User: The target is a DUF6924 domain-containing protein from Streptomyces: MPSPSMLPAIDFTHHDFESEALVVRTDHSDDEAWRAVVDLLNRPDRNGFEVRTHLVDNRAFTGASPDDVLSAAAAEPALEVVFLADAATMTGEHTLLAVSTRSQELEDGDMELARDFRLLPPEVNLVHVNLAIGHMDFWEFAYHASLATDGILRL

The starting minibinder is: MKELSFEELEELANIVLDRFYKRIQKLEELVENDPENKRARKRLAKLRKRYEELKEMWEEIKKEGGDEAVKDFVKFLFLLAAVVD

Computed backbone of the complex, before any changes:
Amino acid sequence: MPSPSMLPAIDFTHHDFESEALVVRTDHSDDEAWRAVVDLLNRPDRNGFEVRTHLVDNRAFTGASPDDVLSAAAAEPALEVVFLADAATMTGEHTLLAVSTRSQELEDGDMELARDFRLLPPEVNLVHVNLAIGHMDFWEFAYHASLATDGILRL
Amino acid sequence: MKELSFEELEELANIVLDRFYKRIQKLEELVENDPENKRARKRLAKLRKRYEELKEMWEEIKKEGGDEAVKDFVKFLFLLAAVVD
């Protein structure tokens, strides 16, 4: 029964934080599904530009909670979001969980703001860059996702 | 890969820069109405810095744009333009 997180720190040495989304695999039960997810993440964007993603595929992260992953990524304070490829990612539309790195900065009046939302793999890069550049705020994407019956952001 | 004429690139850049400006204005109003909102203040500072950086990138592209610099700039412009404001 592990009390503290013993996850390895994520290595950001070669990470281009403005252009590369961080995707952490937390479900390792289905390698074929994972390969399908990676293929979707690596497809050129809707305008034909290459997409690069920082993928953390380490069994040490199996079952890690969003807060555990945020702690492992704390070395890069520039990140606005982390994407989890969890159990739900391995089926259906392969949705990932986007988790705000700024949830700890919420004030008491902000306690009701969404800390996460699910999205389709092609939207990962778009969400990441817009948050990293500062064009959008996390809550704006979370709100848009909440307008869908299933809570999944489709842009 | 999309190839844009200079006029098309200029139009896209102006659209994106205008969206940044408008978002800065909205956030300035929020900070004015709630001056003790530390999160909003940090956000505004970040937006202002990025806006100036984007303007500088665009000016540099107009002056000395190489193929790779233009390509990277267009990629960012399209990513930012894809979000409905």

Reply: All structures here, and all verdicts on whether binding rises, falls or holds, are computed rather than measured.

User: Does V83L leave the binder binding better or worse than the starting design?

Reply: Far worse, by prediction. The binder's Val83 nestles against target Leu126, Asn130, Met136 and Phe141, and with leucine no reliable complex emerges. The site may be too tight for a longer side chain.

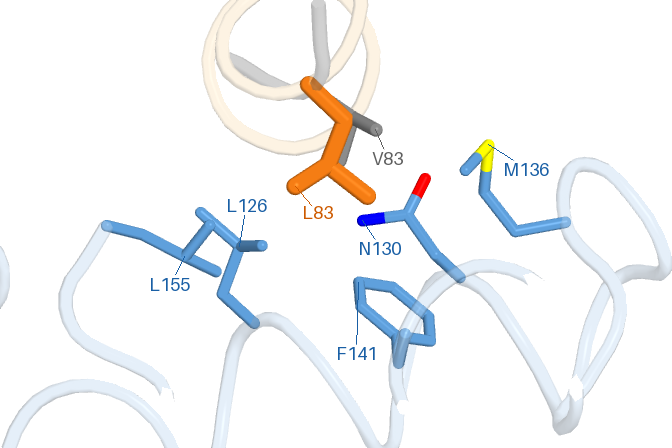
V83L, with the old side chain gray, the new one orange and target residues, including Leu126, Asn130, Met136 and Phe141, blue. These views use one predicted model apiece and draw its polar contacts as dashes; the discussion ignores those that don't recur across predictions.

User: What is the expected outcome of A82W?

Reply: Likely comparable to the start, which stays. Alanine only grazes target Arg46 and Leu126, while tryptophan rests against that arginine. The bulk seems tolerated without being useful.

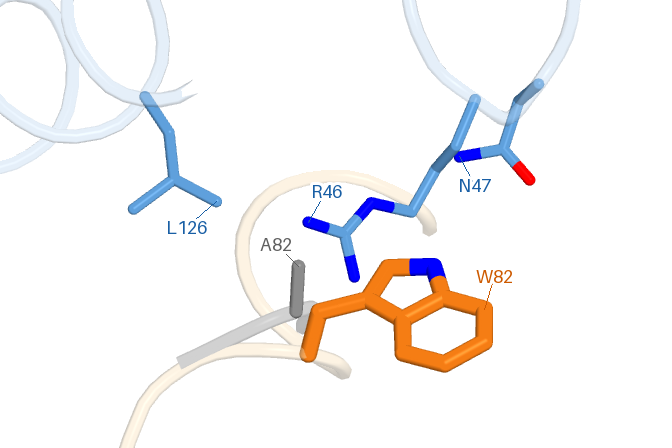
A82W near target Arg46, Asn47 and Leu126.

User: Is K38Y+K75Q likely to strengthen binding?

Reply: No, it is predicted to be neutral. Binder position 38 gives up only a marginal contact with target Glu107. Glutamine at 75 does what lysine does, lying against target Phe49 and hydrogen bonding to the backbone of Glu50.

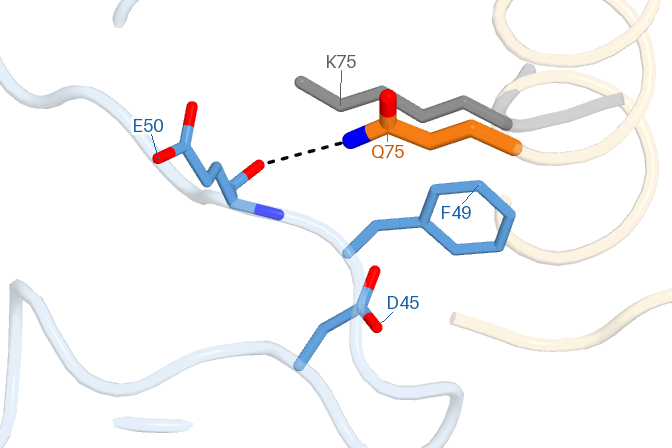
K75Q near target Phe49 and Glu50.

User: Does R43S improve binding, or is it a liability?

Reply: It's a predicted liability. The binder's Arg43 hydrogen bonds to the target backbone at Gly134 and Met136 and leans on Asp137. Serine is presumably too short to substitute, and the variant has no dependable placement.

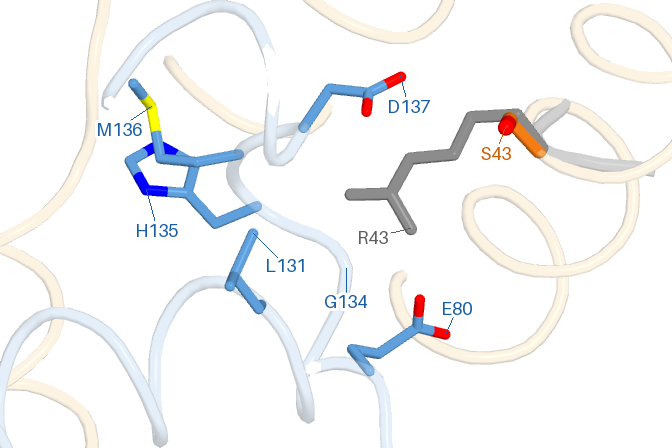
R43S laid onto the earlier design's pose, near target Gly134, Met136 and Asp137.

User: Tell me if K42R compromises binding.

Reply: It doesn't; predicted binding strengthens. The lysine has no lasting target contact, whereas arginine forms salt bridges with target Glu80 and Glu105 and lies against Arg102. Its broad charged tip plausibly gains enough from the acids to offset that positive neighbor. This becomes the best design so far.

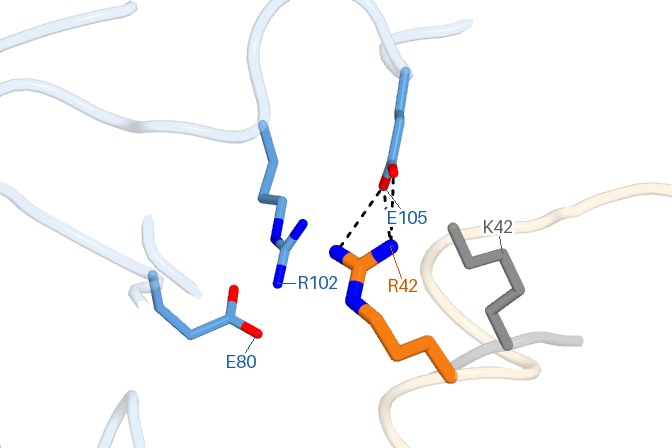
K42R near target Glu80, Arg102 and Glu105.

User: On top of that, is K75A+L80V a gain or a loss?

Reply: A large computed gain. The binder's Ala75 keeps contact with target Phe49 but loses the bond to Glu50. Its Val80 stays on target His135 and leaves Ile133, while its Leu47 now meets target Gly134. Smaller side chains may let the helices settle better, though this variant cannot divide the credit. Both mutations join K42R in the best design so far.

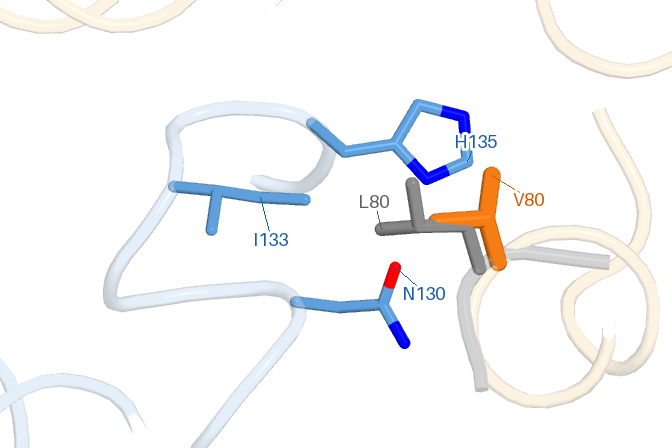
L80V near target Asn130, Ile133 and His135.

User: Does K46R bind better or worse than that design?

Reply: Far worse, as modelled. The binder's Lys46 pairs with target Glu80 and lies along Ile133 and Gly134. Arginine keeps the salt bridge and bonds to the backbone of target Ala78, but abandons that packing, and binder Leu47 loses target Gly134. Shape seems to matter here as well as charge.

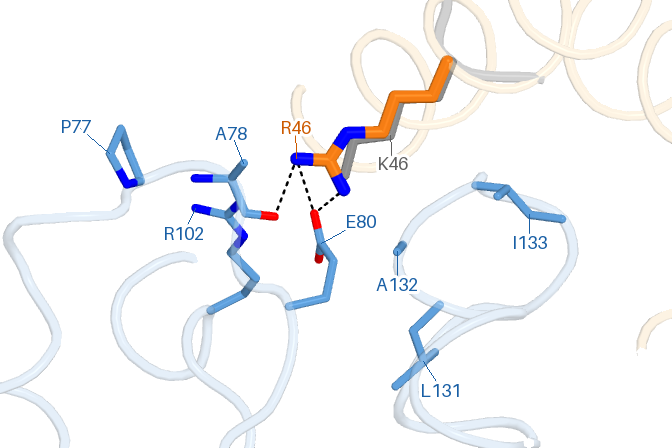
K46R near target Ala78, Glu80, Arg102 and Ile133.

User: Report the expected outcome of L47V.

Reply: Likely impaired. Leucine spans target Gly134 and His135, while valine reaches only the glycine. The shorter side chain probably leaves this loop less well covered.

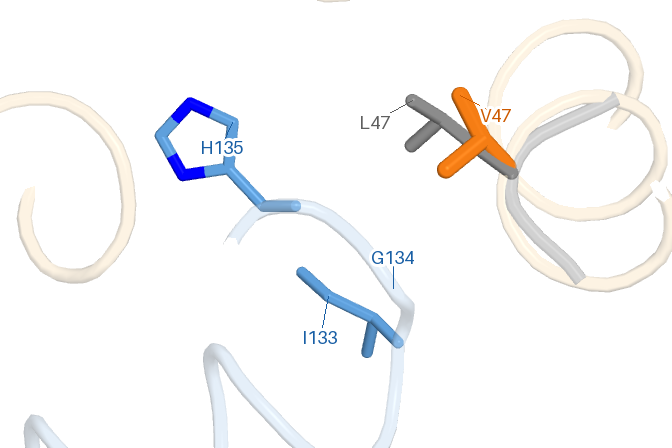
L47V near target Gly134 and His135.

User: Is L47V+V80L likely to strengthen binding?

Reply: No, it is predicted to weaken it greatly. The binder's Val47 again misses target His135, and its restored Leu80 regains target Ile133. The pair fares worse than L47V alone, suggesting that valine fits position 80 better despite touching less.

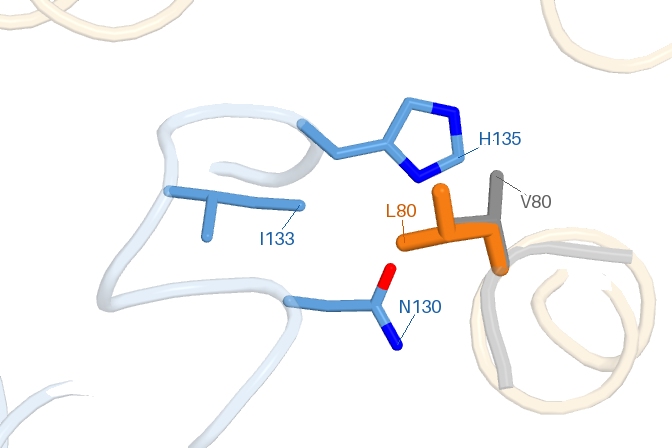
V80L near target Ile133 and His135.

User: Does L30K improve binding, or is it a liability?

Reply: Neither; it's modelled as neutral. Neither leucine nor lysine engages the target consistently from this spot on the first helix, so the best design so far stands.

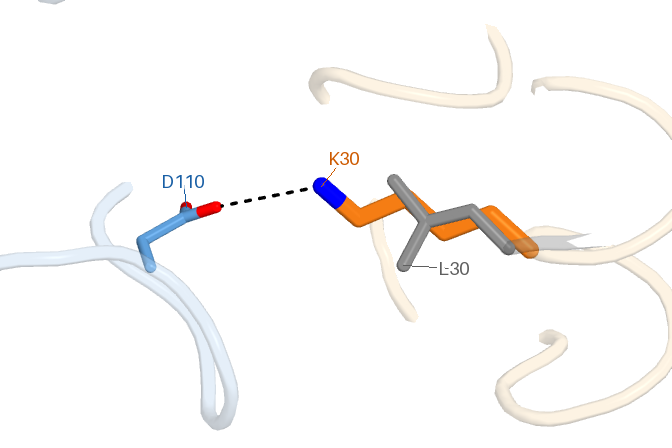
L30K with target Asp110.

User: Tell me if R43D compromises binding.

Reply: Yes, severely, in the prediction. In the best design so far, Arg43 bonds to the target backbone at Gly134 and His135 and pairs with target Glu140. Aspartate yields no reliable complex. It cannot donate those hydrogen bonds, and target Asp137 and Glu140 probably repel it.

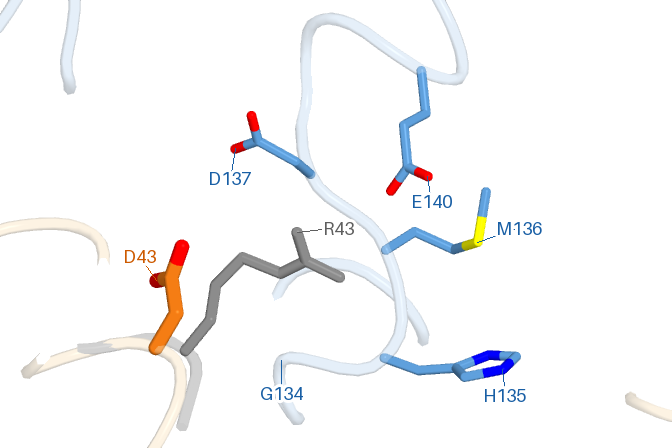
R43D laid onto the earlier design's pose, near target Gly134, His135, Asp137 and Glu140.

User: Is L47V+A82P a gain or a loss?

Reply: A large predicted loss. The binder's Val47 lets go of target His135, and its Pro82 lacks alanine's contact with target Leu126. Proline has no backbone hydrogen to donate and may distort the third helix, which could explain the drop beyond L47V alone.

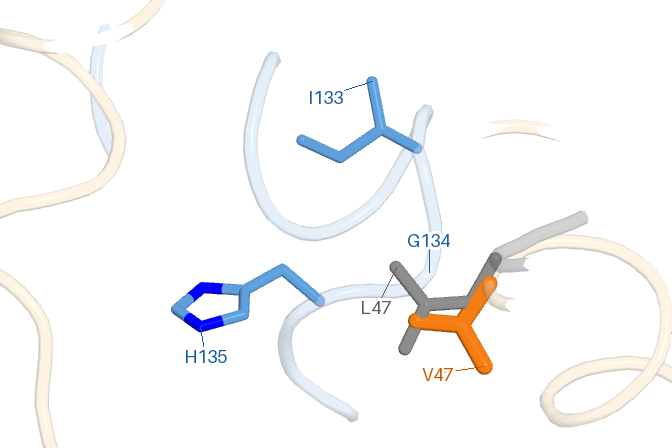
L47V near target Ile133, Gly134 and His135.

User: Does R39Y+K46R leave binding better or worse?

Reply: Far worse, by prediction. Tyrosine touches target Arg102 and Asp137 but forfeits arginine's salt bridges to target Asp110 and Asp137. The binder's Arg46 again leaves target Ile133 and Gly134. K46R is very damaging alone, so the tyrosine's share is unclear.

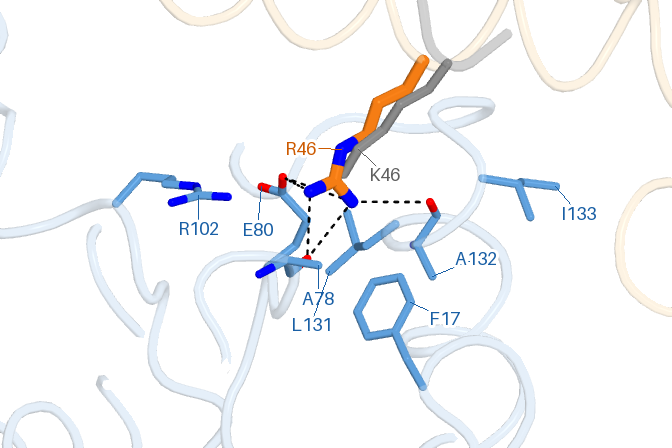
K46R near target Ala78, Glu80 and Arg102.

User: What is the expected outcome of K2E+F78M?

Reply: Likely comparable to the best design so far, which stays. Binder position 2 loses its backbone hydrogen bond with target Asn47. Methionine at 78 keeps phenylalanine's contact with that asparagine but drops target Phe49. Both lost contacts appear dispensable.

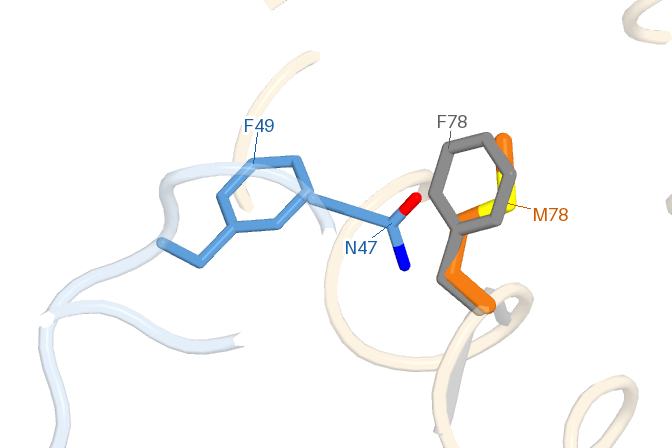
F78M near target Asn47 and Phe49.

User: Is R43D+F78Y likely to strengthen binding?

Reply: No, computed binding is much weaker. Arginine's hold on the target's Gly134 loop is gone, and the placement is too uncertain to show whether tyrosine keeps phenylalanine's contacts with target Asn47 and Phe49. R43D alone could account for this.

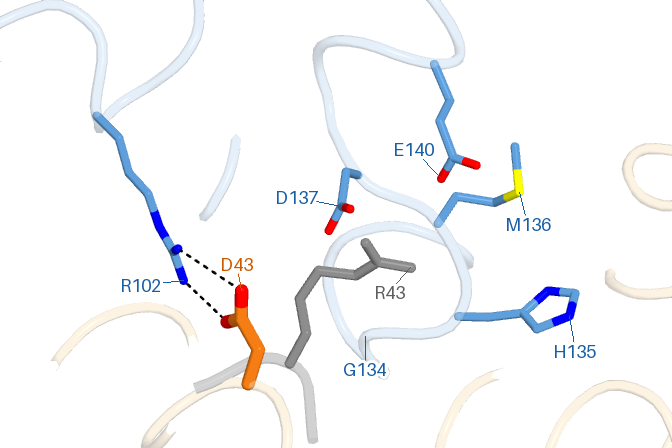
R43D near target Gly134, His135, Asp137 and Glu140.

User: Does R19L+R43D improve binding, or is it a liability?

Reply: It's a major predicted liability. The binder's Arg19 has no stable target contact to lose, and leucine there does not make up for removing its Arg43 from target Gly134, His135 and Glu140. Again no trustworthy complex forms.

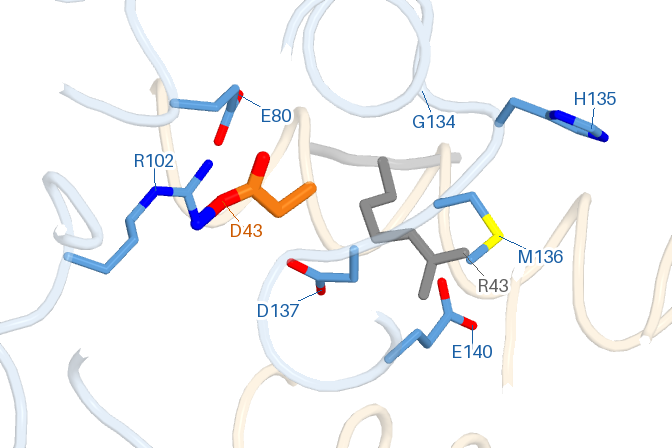
R43D near target His135, Met136, Asp137 and Glu140.

User: Tell me if A75Q+A82P compromises binding.

Reply: Yes, modelled binding is compromised. Glutamine stays on target Phe49 and adds a bond to the backbone of Glu50, while proline only brushes target Leu126, where alanine sits firmly. Proline in a helix is the likelier culprit, but neither mutation is tested alone.

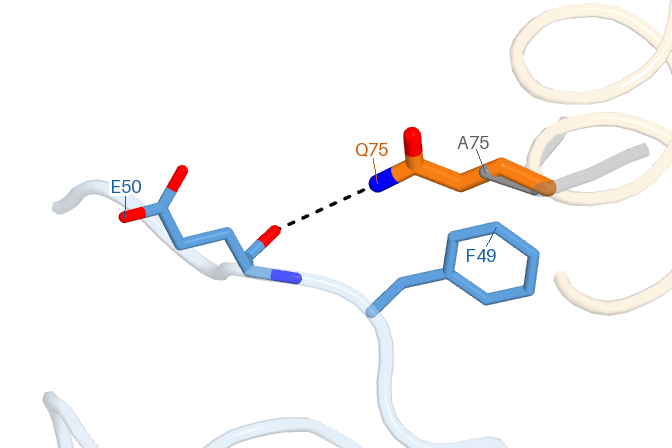
A75Q near target Phe49 and Glu50.

User: Is R42K+F78L a gain or a loss?

Reply: A predicted loss. Lysine gives up the salt bridges to target Glu80 and Glu105, and leucine keeps target Asn47 but loses Phe49. This fits the earlier benefit of K42R, although either mutation could contribute.

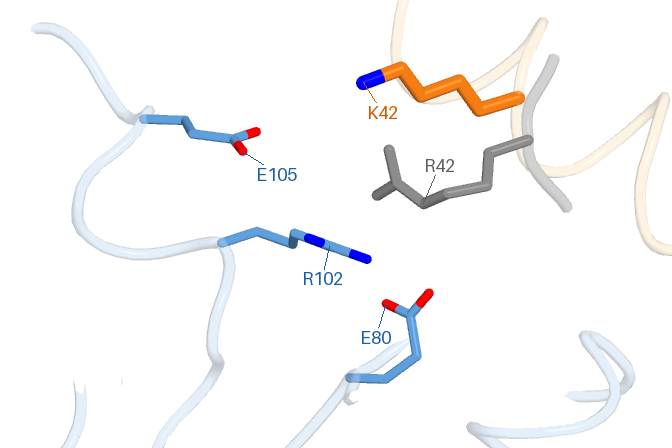
R42K near target Glu80, Arg102 and Glu105.

User: Does R42K+V84I leave binding better or worse?

Reply: Neither; predicted binding looks about equal, so it is not kept. The same salt bridges vanish, and binder position 84 merely shifts from grazing target Met136 to grazing His135. A new hydrogen bond from binder Arg19 to that histidine might compensate, but the contacts don't clearly explain the tie.

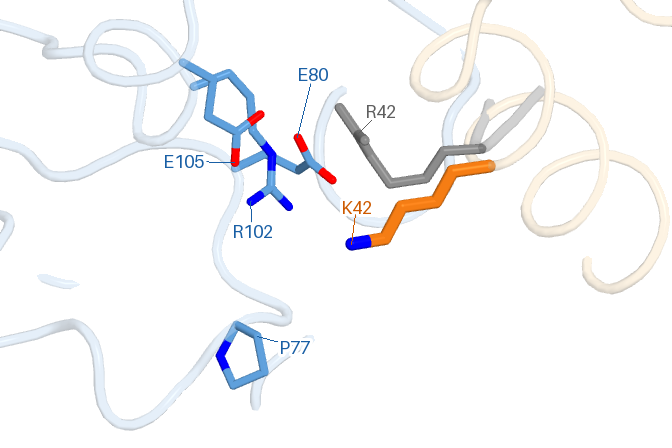
R42K near target Pro77, Glu80, Arg102 and Glu105.

User: Which design is best overall?

Reply: The one carrying K42R+K75A+L80V, predicted to bind far better than the start, with a confidently modelled interface: MKELSFEELEELANIVLDRFYKRIQKLEELVENDPENKRARRRLAKLRKRYEELKEMWEEIKKEGGDEAVKDFVAFLFLVAAVVD

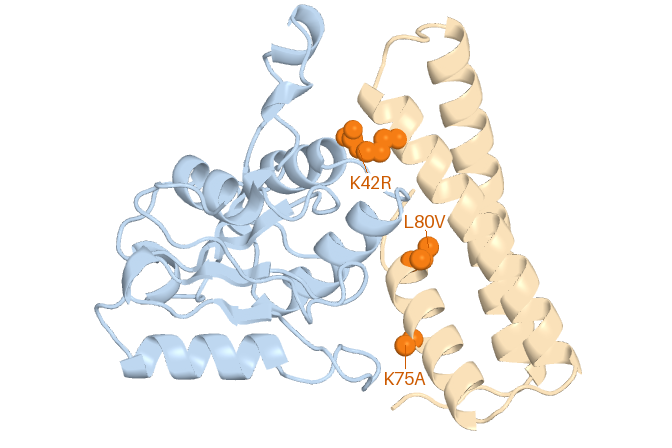
The final complex, with the target pale blue, the binder pale orange and the side chains changed by K42R+K75A+L80V as orange spheres.

User: What does this target want from a binder?

Reply: The predictions favor a positively charged second helix facing the target's acids. On the binder, Arg43 grips the backbone of the target's Gly134 loop, with Lys46 and Leu47 packed alongside. Arginine at 42 reaches target Glu80 and Glu105, though one variant does as well without it.

They also favor a closely fitted nonpolar surface on the binder's third helix and tail: Ala75 on target Phe49, Val80 on target His135, and Val83 against target Leu126, Met136 and Phe141. Alanine's own benefit at 75 is not isolated. The binder's Arg23, Arg50, Phe76 and Leu79 also sit in the interface but are never varied.

The predictions disfavor serine or aspartate at binder position 43, arginine at 46, valine at 47, leucine at 83, and probably leucine at 80 and proline at 82. At these positions even a conservative swap can be costly, so side chains need the right length and shape as well as the right charge.